# Fitting a nanobody to the helical face of HPr

How do you cover a patch of greasy helical side chains when charged and polar groups sit all around it? That was the problem posed by this site on the phosphocarrier protein HPr from Bacillaceae, where isoleucines, leucines and methionines lie beside arginine, lysine and histidine. All structures and outcomes here are model predictions, and none was measured experimentally.

Target sequence: MIKKQFIVNKETGFARPAILLVSLAHPFASDIFLECRGKRINLKHSPKSIMDIMDLEIKPGTEIYLKAIGADEVQAIEMIKDSLIKNDYVQ

Starting nanobody (VHH): QVQLVESGGGLVQPGGSLRLSCAASGSIADFDFMGWYRQAPGKQRELVAHINSYGFTRYADSVKGRFTISRDNAKNTVYLQMNSLKPEDTAVYYCNEVAFTVDPDDPNSLTYYDSWGQGTQVTVSS

Here is the predicted structure of the unmutated complex.
Amino acid sequence: MIKKQFIVNKETGFARPAILLVSLAHPFASDIFLECRGKRINLKHSPKSIMDIMDLEIKPGTEIYLKAIGADEVQAIEMIKDSLIKNDYVQ
Amino acid sequence: QVQLVESGGGLVQPGGSLRLSCAASGSIADFDFMGWYRQAPGKQRELVAHINSYGFTRYADSVKGRFTISRDNAKNTVYLQMNSLKPEDTAVYYCNEVAFTVDPDDPNSLTYYDSWGQGTQVTVSS
């Protein structure tokens, strides 16, 4: 199991990040979760996962966690991290 | 608003092949999943395969290695190549699109639309 913390950038609306997270999680064998404010969303239950993330109403400056459990958990978290940073969605 | 038109179904012998296609018209989306569900008589509709806008695919375990989903983004069309067909693949196959649109004036606003085709019959029988 691997878990990483991120802070949502000050200018980021979360509609496009929600889509990106669910899309990036899809090809990995690991279970991948977004955790925020004590709630956990399985990112591989798409398309439902996108709506569940939007229901969290994540705002700029919000603390979020990505958690992965499985054989490719390190690769999954590193790819998600790199993509979130590249798109300027997190600090 | 979105119309999904399936084609390519029919009657085939065990071990045979069919290619389904589904053309989506009127779809305007920032991101979508397109794919195929199937329903045999007396059973619940189940996912067969879907593909998202980035080209990532998912398959039901029962069809892995035999079925291949692909899409042509320019034509907004998805294809299902079905090889090594078995009698248990007999069902009505439904095309599905789940589409997401981000409001250009509000990056916190996401709308969601779920569309289904009318279905195409696939029958695998000797």
């Amino acid at each position: 199991m691997i878990k990483k913390q991120f802070i949502v950038n000050k200018e980021t609306g979360f509609a496009r990040p929600a889509i990106l997270l669910v899309s990036l999680a899809h090809p990995f064998a690991s279970d991948i979760f977004l955790e925020c404010r004590g709630k956990r969303i399985n990112l591989k239950h798409s398309p439902k996962s996108i709506m569940d993330i939007m229901d969290l109403e994540i705002k700029p400056g919000t603390e979020i966690y990505l958690k992965a459990i499985g054989a490719d958990e390190v690769q999954a978290i590193e790819m998600i991290k790199d993509s979130l940073i590249k798109n300027d969605y997190v600090q | 608003q979105v119309q999904l038109v399936e084609s390519g179904g029919g009657l085939v012998q065990p071990g045979g092949s069919l290619r389904l296609s589904c053309a989506a018209s009127g779809s305007i989306a920032d991101f979508d999943f397109m794919g195929w569900y199937r329903q045999a008589p007396g059973k619940q509709r189940e996912l067969v395969a879907h593909i998202n806008s980035y080209g990532f695919t998912r398959y039901a375990d029962s069809v892995k290695g035999r079925f291949t989903i692909s899409r042509d983004n320019a034509k907004n069309t998805v294809y299902l190549q079905m090889n090594s067909l078995k009698p248990e693949d007999t069902a009505v196959y439904y095309c599905n699109e789940v589409a997401f649109t981000v409001d250009p004036d509000d990056p916190n606003s996401l709308t969601y639309y779920d569309s289904w085709g009318q279905g195409t019959q696939v029958t695998v029988s000797s």

Numbering runs sequentially along each chain, without an antibody scheme. Each step mutated the parent sequence, meaning the best design up to that point.

## Step 1: V98I

With V98I, predicted binding deteriorated versus the parent sequence. The binder's V98, in CDR3, had rested against target P47, and the isoleucine variant could not be placed on the target with confidence. Isoleucine adds only one carbon, so space here may have been tight, though there was no reliable structure to confirm it. Valine stayed.

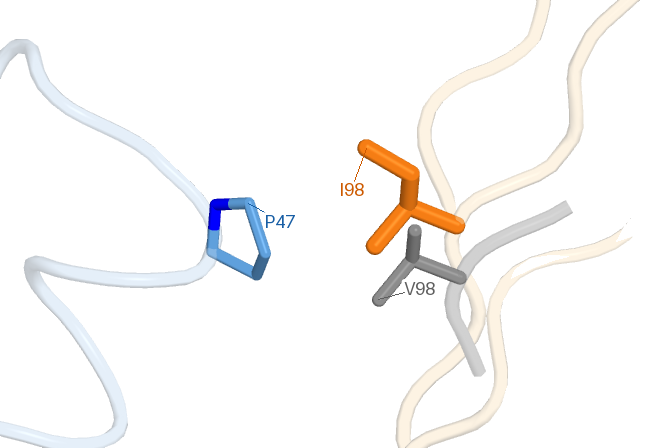
V98I beside target P47, with the old side chain in gray, the new one in orange and the target in blue. The close-ups each come from a single predicted structure, whose polar contacts are dashed; a bond that most other predictions lack is treated as absent in the text.

## Step 2: F100I/S109Y

The binder's CDR3 was changed by F100I/S109Y, and what followed was a large impairment of predicted binding. F100 had covered target P47, I50 and M51, while S109 only grazed target A15. The variant had no trustworthy binding geometry. Losing a broad ring from a hydrophobic patch could explain this, as could crowding from the tyrosine. The two effects were not separable, and both mutations were dropped.

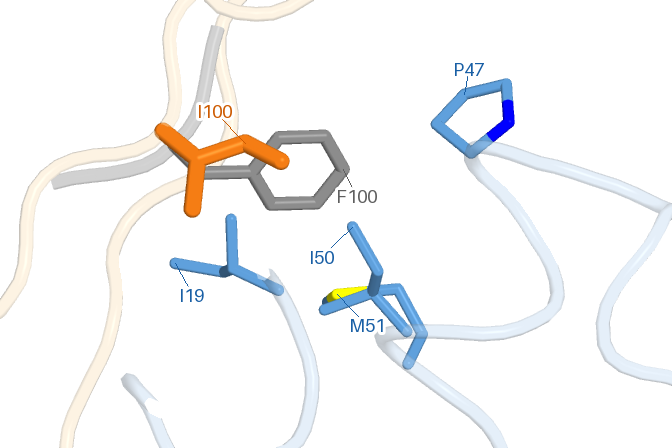
F100I with target I19, P47, I50 and M51.

## Step 3: D30R

D30R came out probably looser than the parent sequence in the model. The binder's D30, in CDR1, had formed a salt bridge with target R16, and the variant's placement was uncertain. Reversing the charge presumably turned attraction into repulsion, which is harsher than merely removing a salt bridge. Aspartate was retained.

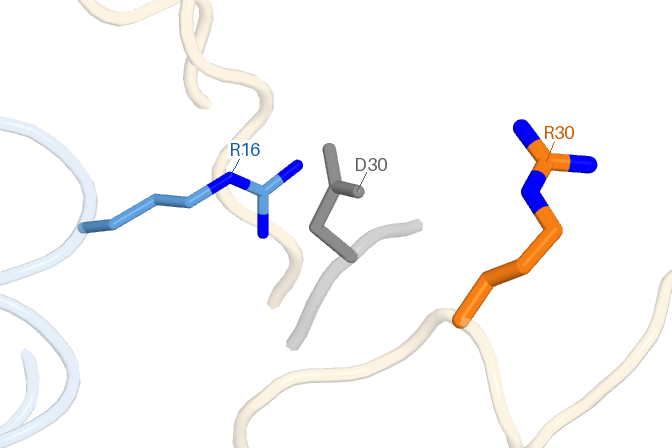
D30R near target R16, with the variant laid onto the earlier design's pose.

## Step 4: F56L

With F56L, predicted binding improved over the parent sequence. In CDR2, the phenylalanine had lain across target S23, H26 and P27, whereas leucine settled against L24 and P27.

Its neighbors shifted too. Binder N52 gained a hydrogen bond to the backbone of target S23, binder Y54 reached target L20, and binder F33 picked up target H26 while leaving P47. Binder F31 lost target I50. The smaller side chain may have let CDR2 seat better along the helix. F56L was carried forward.

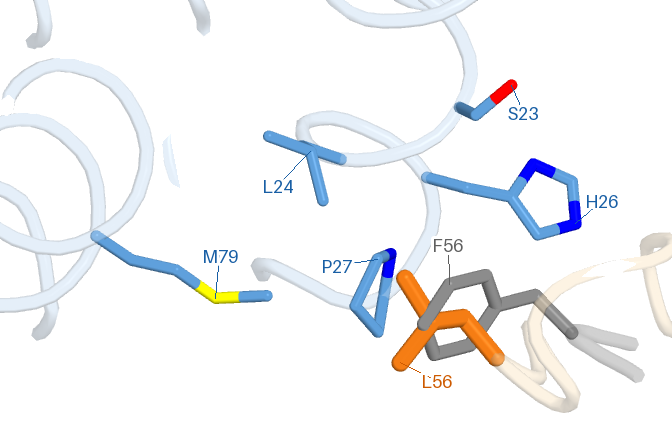
F56L with target S23, L24, H26, P27 and M79.

## Step 5: V102I

The next mutation was V102I in CDR3, and the result was a large enhancement of predicted binding. Valine had touched target A15 and R16, and isoleucine kept both while extending to I19. Binder F33 traded target S46 for V22 and P47, binder F100 gained contact with target M51, and binder Y112 moved off target P47.

Better nonpolar packing across the interface plausibly accounted for the gain. It came even though the salt bridge from binder D30 to target R16 disappeared, so that pairing was evidently dispensable. V102I joined the parent sequence.

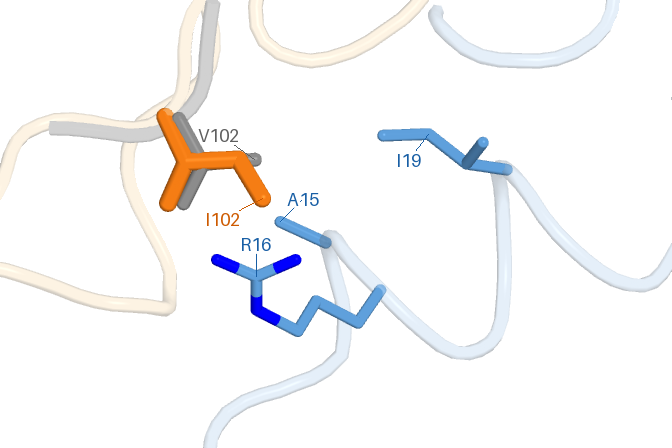
V102I with target A15, R16 and I19.

## Step 6: H50Y

H50Y was predicted to be much looser than the parent sequence. The binder's H50, in CDR2, had sat against target P47. Tyrosine instead leaned on target H26 and hydrogen-bonded to H26 and S46.

Although binder F33 gained target I50, it lost V22. Binder L56 also came off target P27, and binder N52 lost its backbone hydrogen bond. The longer ring seems to have bought its own contacts by displacing its neighbors, and histidine stayed.

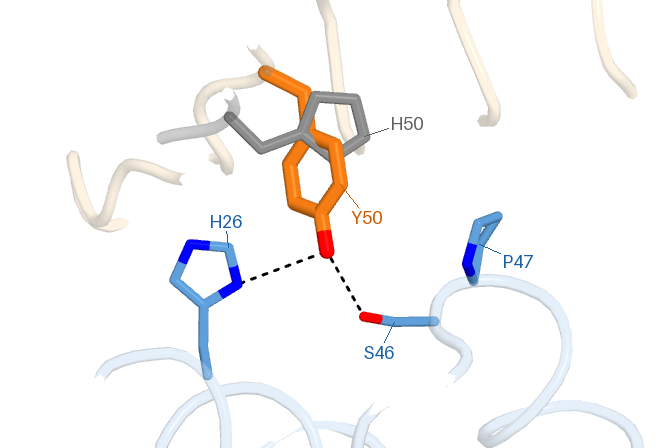
H50Y with target H26, S46 and P47.

## Step 7: Y54R

With Y54R, predicted binding deteriorated sharply. The binder's CDR2 tyrosine had packed against target L20 and S23, but arginine only brushed those residues and L24. A flexible, charged chain was probably a poor replacement for a flat ring on this leucine-rich surface.

Farther away, binder F33 exchanged target V22 for S46, and target K48 lost both its packing with binder Y112 and its salt bridge with binder D114. The mutation was discarded.

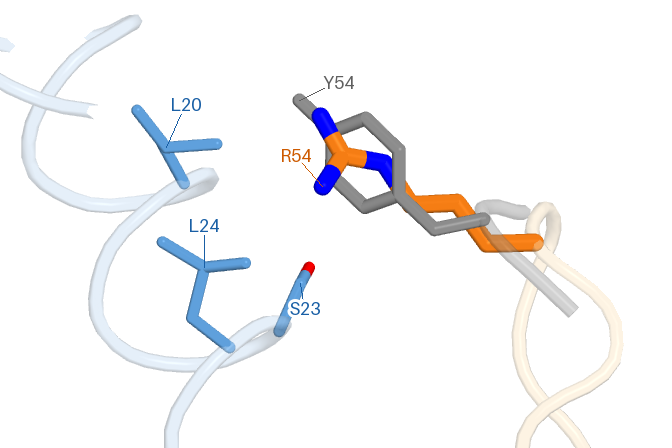
Y54R with target L20, S23 and L24.

## Step 8: V98D/I102E

CDR3 was changed by V98D/I102E, and predicted binding was enhanced. Binder D98 stayed against target P47, as valine had. Binder E102 gave up isoleucine's contacts with target A15 and I19, but lay along R16 and formed a salt bridge with it. Meanwhile, the bridge between binder D114 and target K48 was lost.

Glutamate suits an arginine neighbor because its methylenes can pack while its carboxylate pairs with the charge. That is a tempting explanation, but neither mutation was tested alone, so the credit belongs to the pair. Both were carried forward.

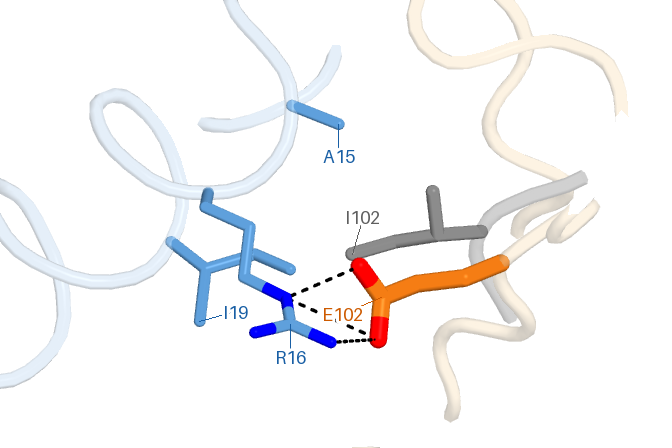
I102E with target A15, R16 and I19.

## Step 9: Y54F/P107G

Y54F/P107G was probably indistinguishable from the parent sequence in predicted binding. Binder F54 kept the packing on target L20 and S23, suggesting that the ring mattered more than the hydroxyl. In CDR3, glycine replaced proline's contact with target T12 by backbone-to-backbone hydrogen bonds with F14 and A15. With no net gain, neither mutation was kept.

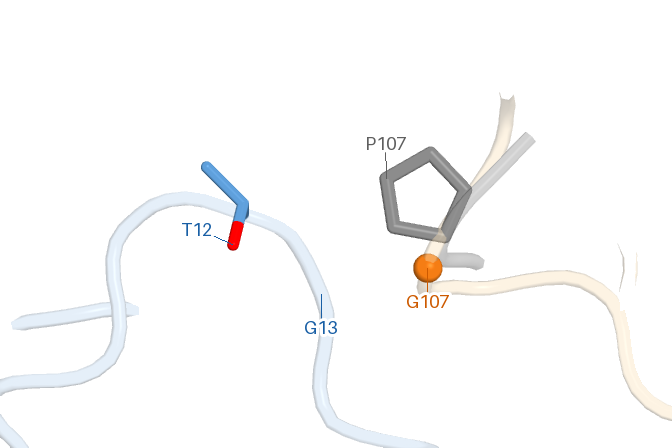
P107G from the Y54F/P107G variant, with target T12 and G13.

## Step 10: P107G/D114N

With P107G/D114N, predicted binding deteriorated versus the parent sequence. Binder G107 again left target T12 and hydrogen-bonded to the backbone of F14 and A15. At binder position 114, also in CDR3, neither aspartate nor asparagine had a steady target contact.

The contacts therefore did not explain the decline. Removing a negative charge might have weakened longer-range attraction to target K48 or altered the loop. The pair was dropped.

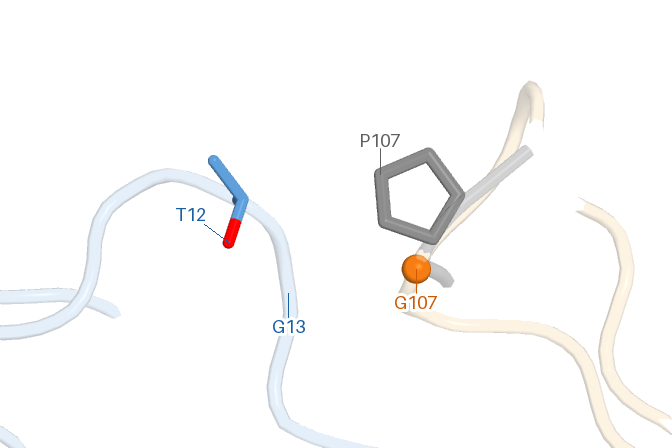
P107G from the P107G/D114N variant, with target T12 and G13.

## Step 11: N52Y

The binder was changed by N52Y in CDR2, which brought a large impairment of predicted binding. Asparagine had hydrogen-bonded to the backbone of target S23, while tyrosine scarcely reached that residue. A short amide can approach a helix backbone closely, and the bulky ring apparently could not reproduce that geometry. N52 stayed.

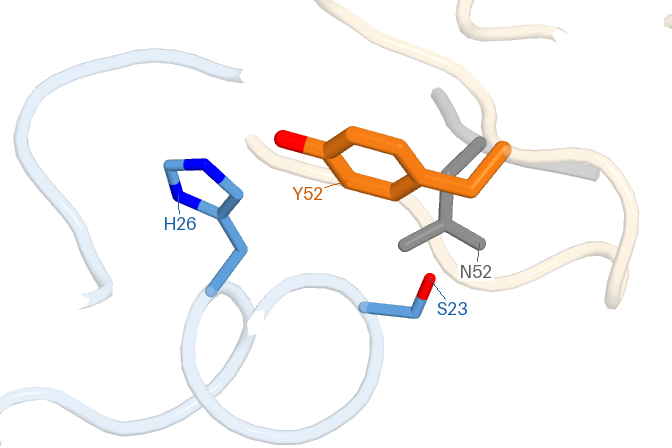
N52Y with target S23 and H26.

## Step 12: E102D

E102D looked about level with the parent sequence in predicted binding. The shorter acid on the binder kept the salt bridge with target R16 but no longer packed along it. This suggested that the charge pairing mattered more than glutamate's extra methylene. The parent sequence kept E102.

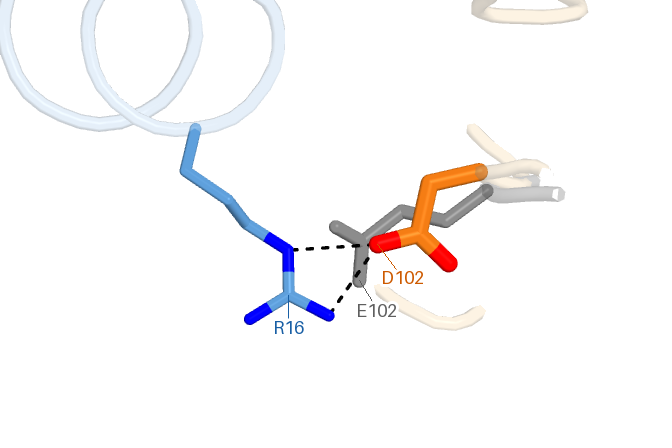
E102D with target R16.

## Step 13: E102D/P107G

With E102D/P107G, predicted binding held steady. Binder D102 again made the salt bridge to target R16 without the packing, and binder G107 swapped proline's packing for backbone hydrogen bonds with target T12, F14 and A15. The combination offered no advantage and was set aside.

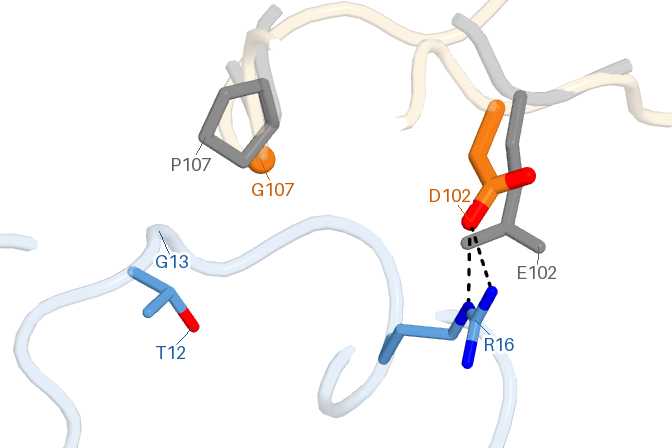
E102D and P107G with target T12, G13 and R16.

## Step 14: F31I

The binder's CDR1 received F31I, and predicted binding suffered a large impairment. Phenylalanine had rested on target I19, whereas isoleucine found no steady contact. Binder F100 moved onto I19 and binder E102 touched target A15, but binder L110 lost I19 and binder H50 lost target H26.

Even relief of the like-charge approach between binder R58 and target K44 did not compensate. Hydrophobicity alone seemed insufficient here, with the ring's reach and shape probably needed as well. F31 was retained.

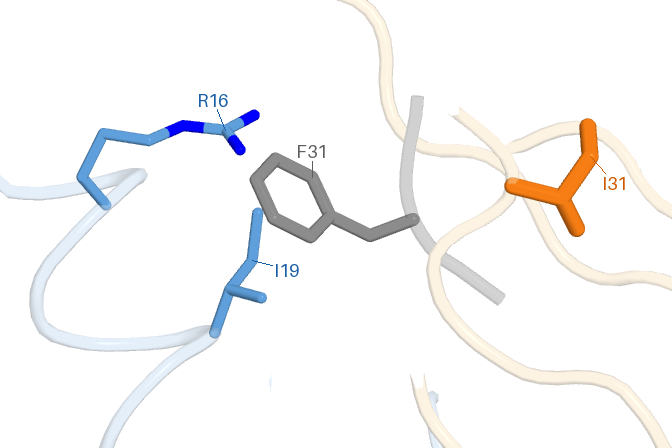
F31I with target R16 and I19.

## Step 15: F33W

F33W, also in CDR1, was modelled as looser than the parent sequence. Tryptophan kept phenylalanine's contacts with target V22, S23, H26 and P47 and added I50. Nothing in those contacts explained the setback, although a larger ring might have strained an already filled space. Phenylalanine stayed.

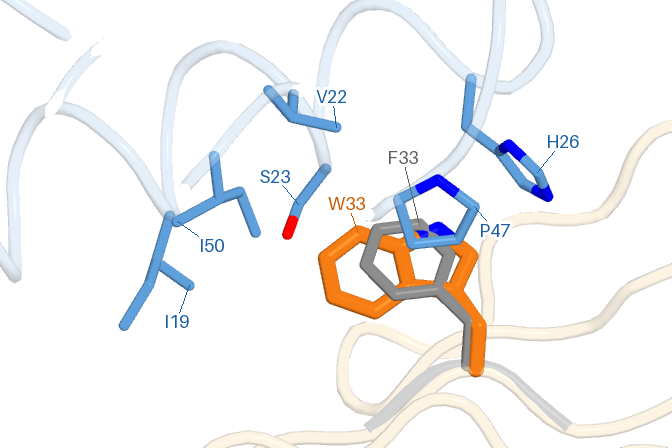
F33W with target I19, V22, S23, H26, P47 and I50.

## Step 16: P107G

With P107G alone, predicted binding held steady versus the parent sequence. The binder again exchanged packing on target T12 for backbone hydrogen bonds with F14 and A15, a gain perhaps offset by glycine's flexibility. Proline was kept.

This neutral result pointed to D114N, at least alongside G107, as the likely liability in step 10. It also supported reading Y54F as neutral in step 9.

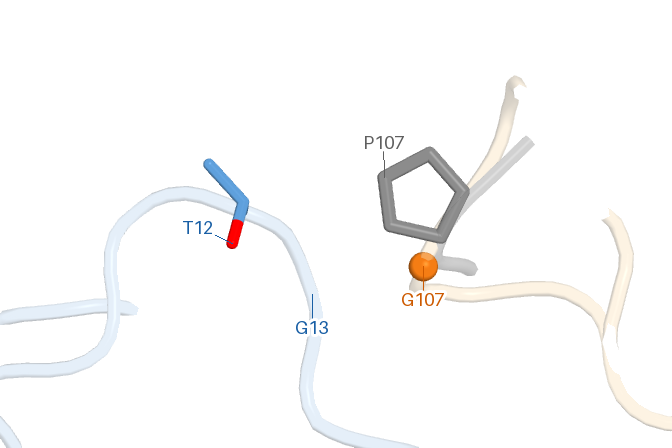
P107G with target T12 and G13.

## What this target wants

The best design came from step 8 and carried F56L/V98D/V102E relative to the start. Its predicted binding was far better than the starting nanobody's, and its interface was modelled with confidence.

Final sequence: QVQLVESGGGLVQPGGSLRLSCAASGSIADFDFMGWYRQAPGKQRELVAHINSYGLTRYADSVKGRFTISRDNAKNTVYLQMNSLKPEDTAVYYCNEDAFTEDPDDPNSLTYYDSWGQGTQVTVSS

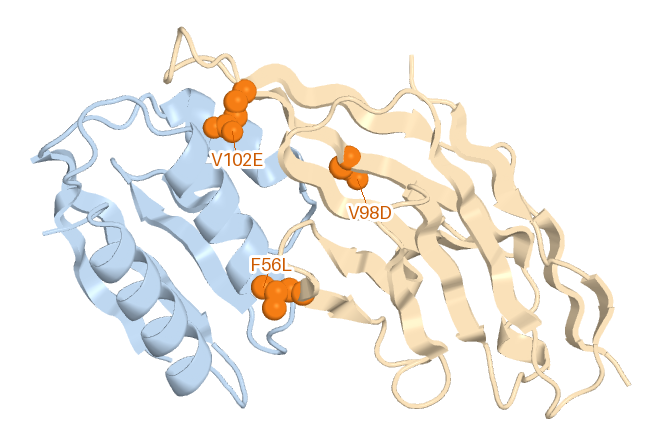
The whole final complex, with the target in pale blue, the binder in pale orange and the side chains that differ from the start as orange spheres.

The predictions favor well-fitted rings along the target's helical face: binder F31 on target I19, binder F33 among target V22, S23, H26 and P47, and tyrosine or phenylalanine at binder position 54 over target L20 and S23. Around them, they favor compact binder residues, with H50 against target H26 and P47, N52 bonding to the target S23 backbone, and L56 on target L24 and P27.

In CDR3, F100, L110 and Y112 supply hydrophobic cover around target M51, although none was tested alone. Beside target R16, the predictions accept either acid at binder position 102, in designs that also carry D98 against target P47. Position 107 tolerates proline or glycine, and D114 is probably worth keeping.

The predictions argue against arginine at binder positions 30 and 54, isoleucine at 31, and the extra bulk tried at 33, 50, 52 and 98. At this site, an added contact is a poor guide unless the side chain also fits among its neighbors.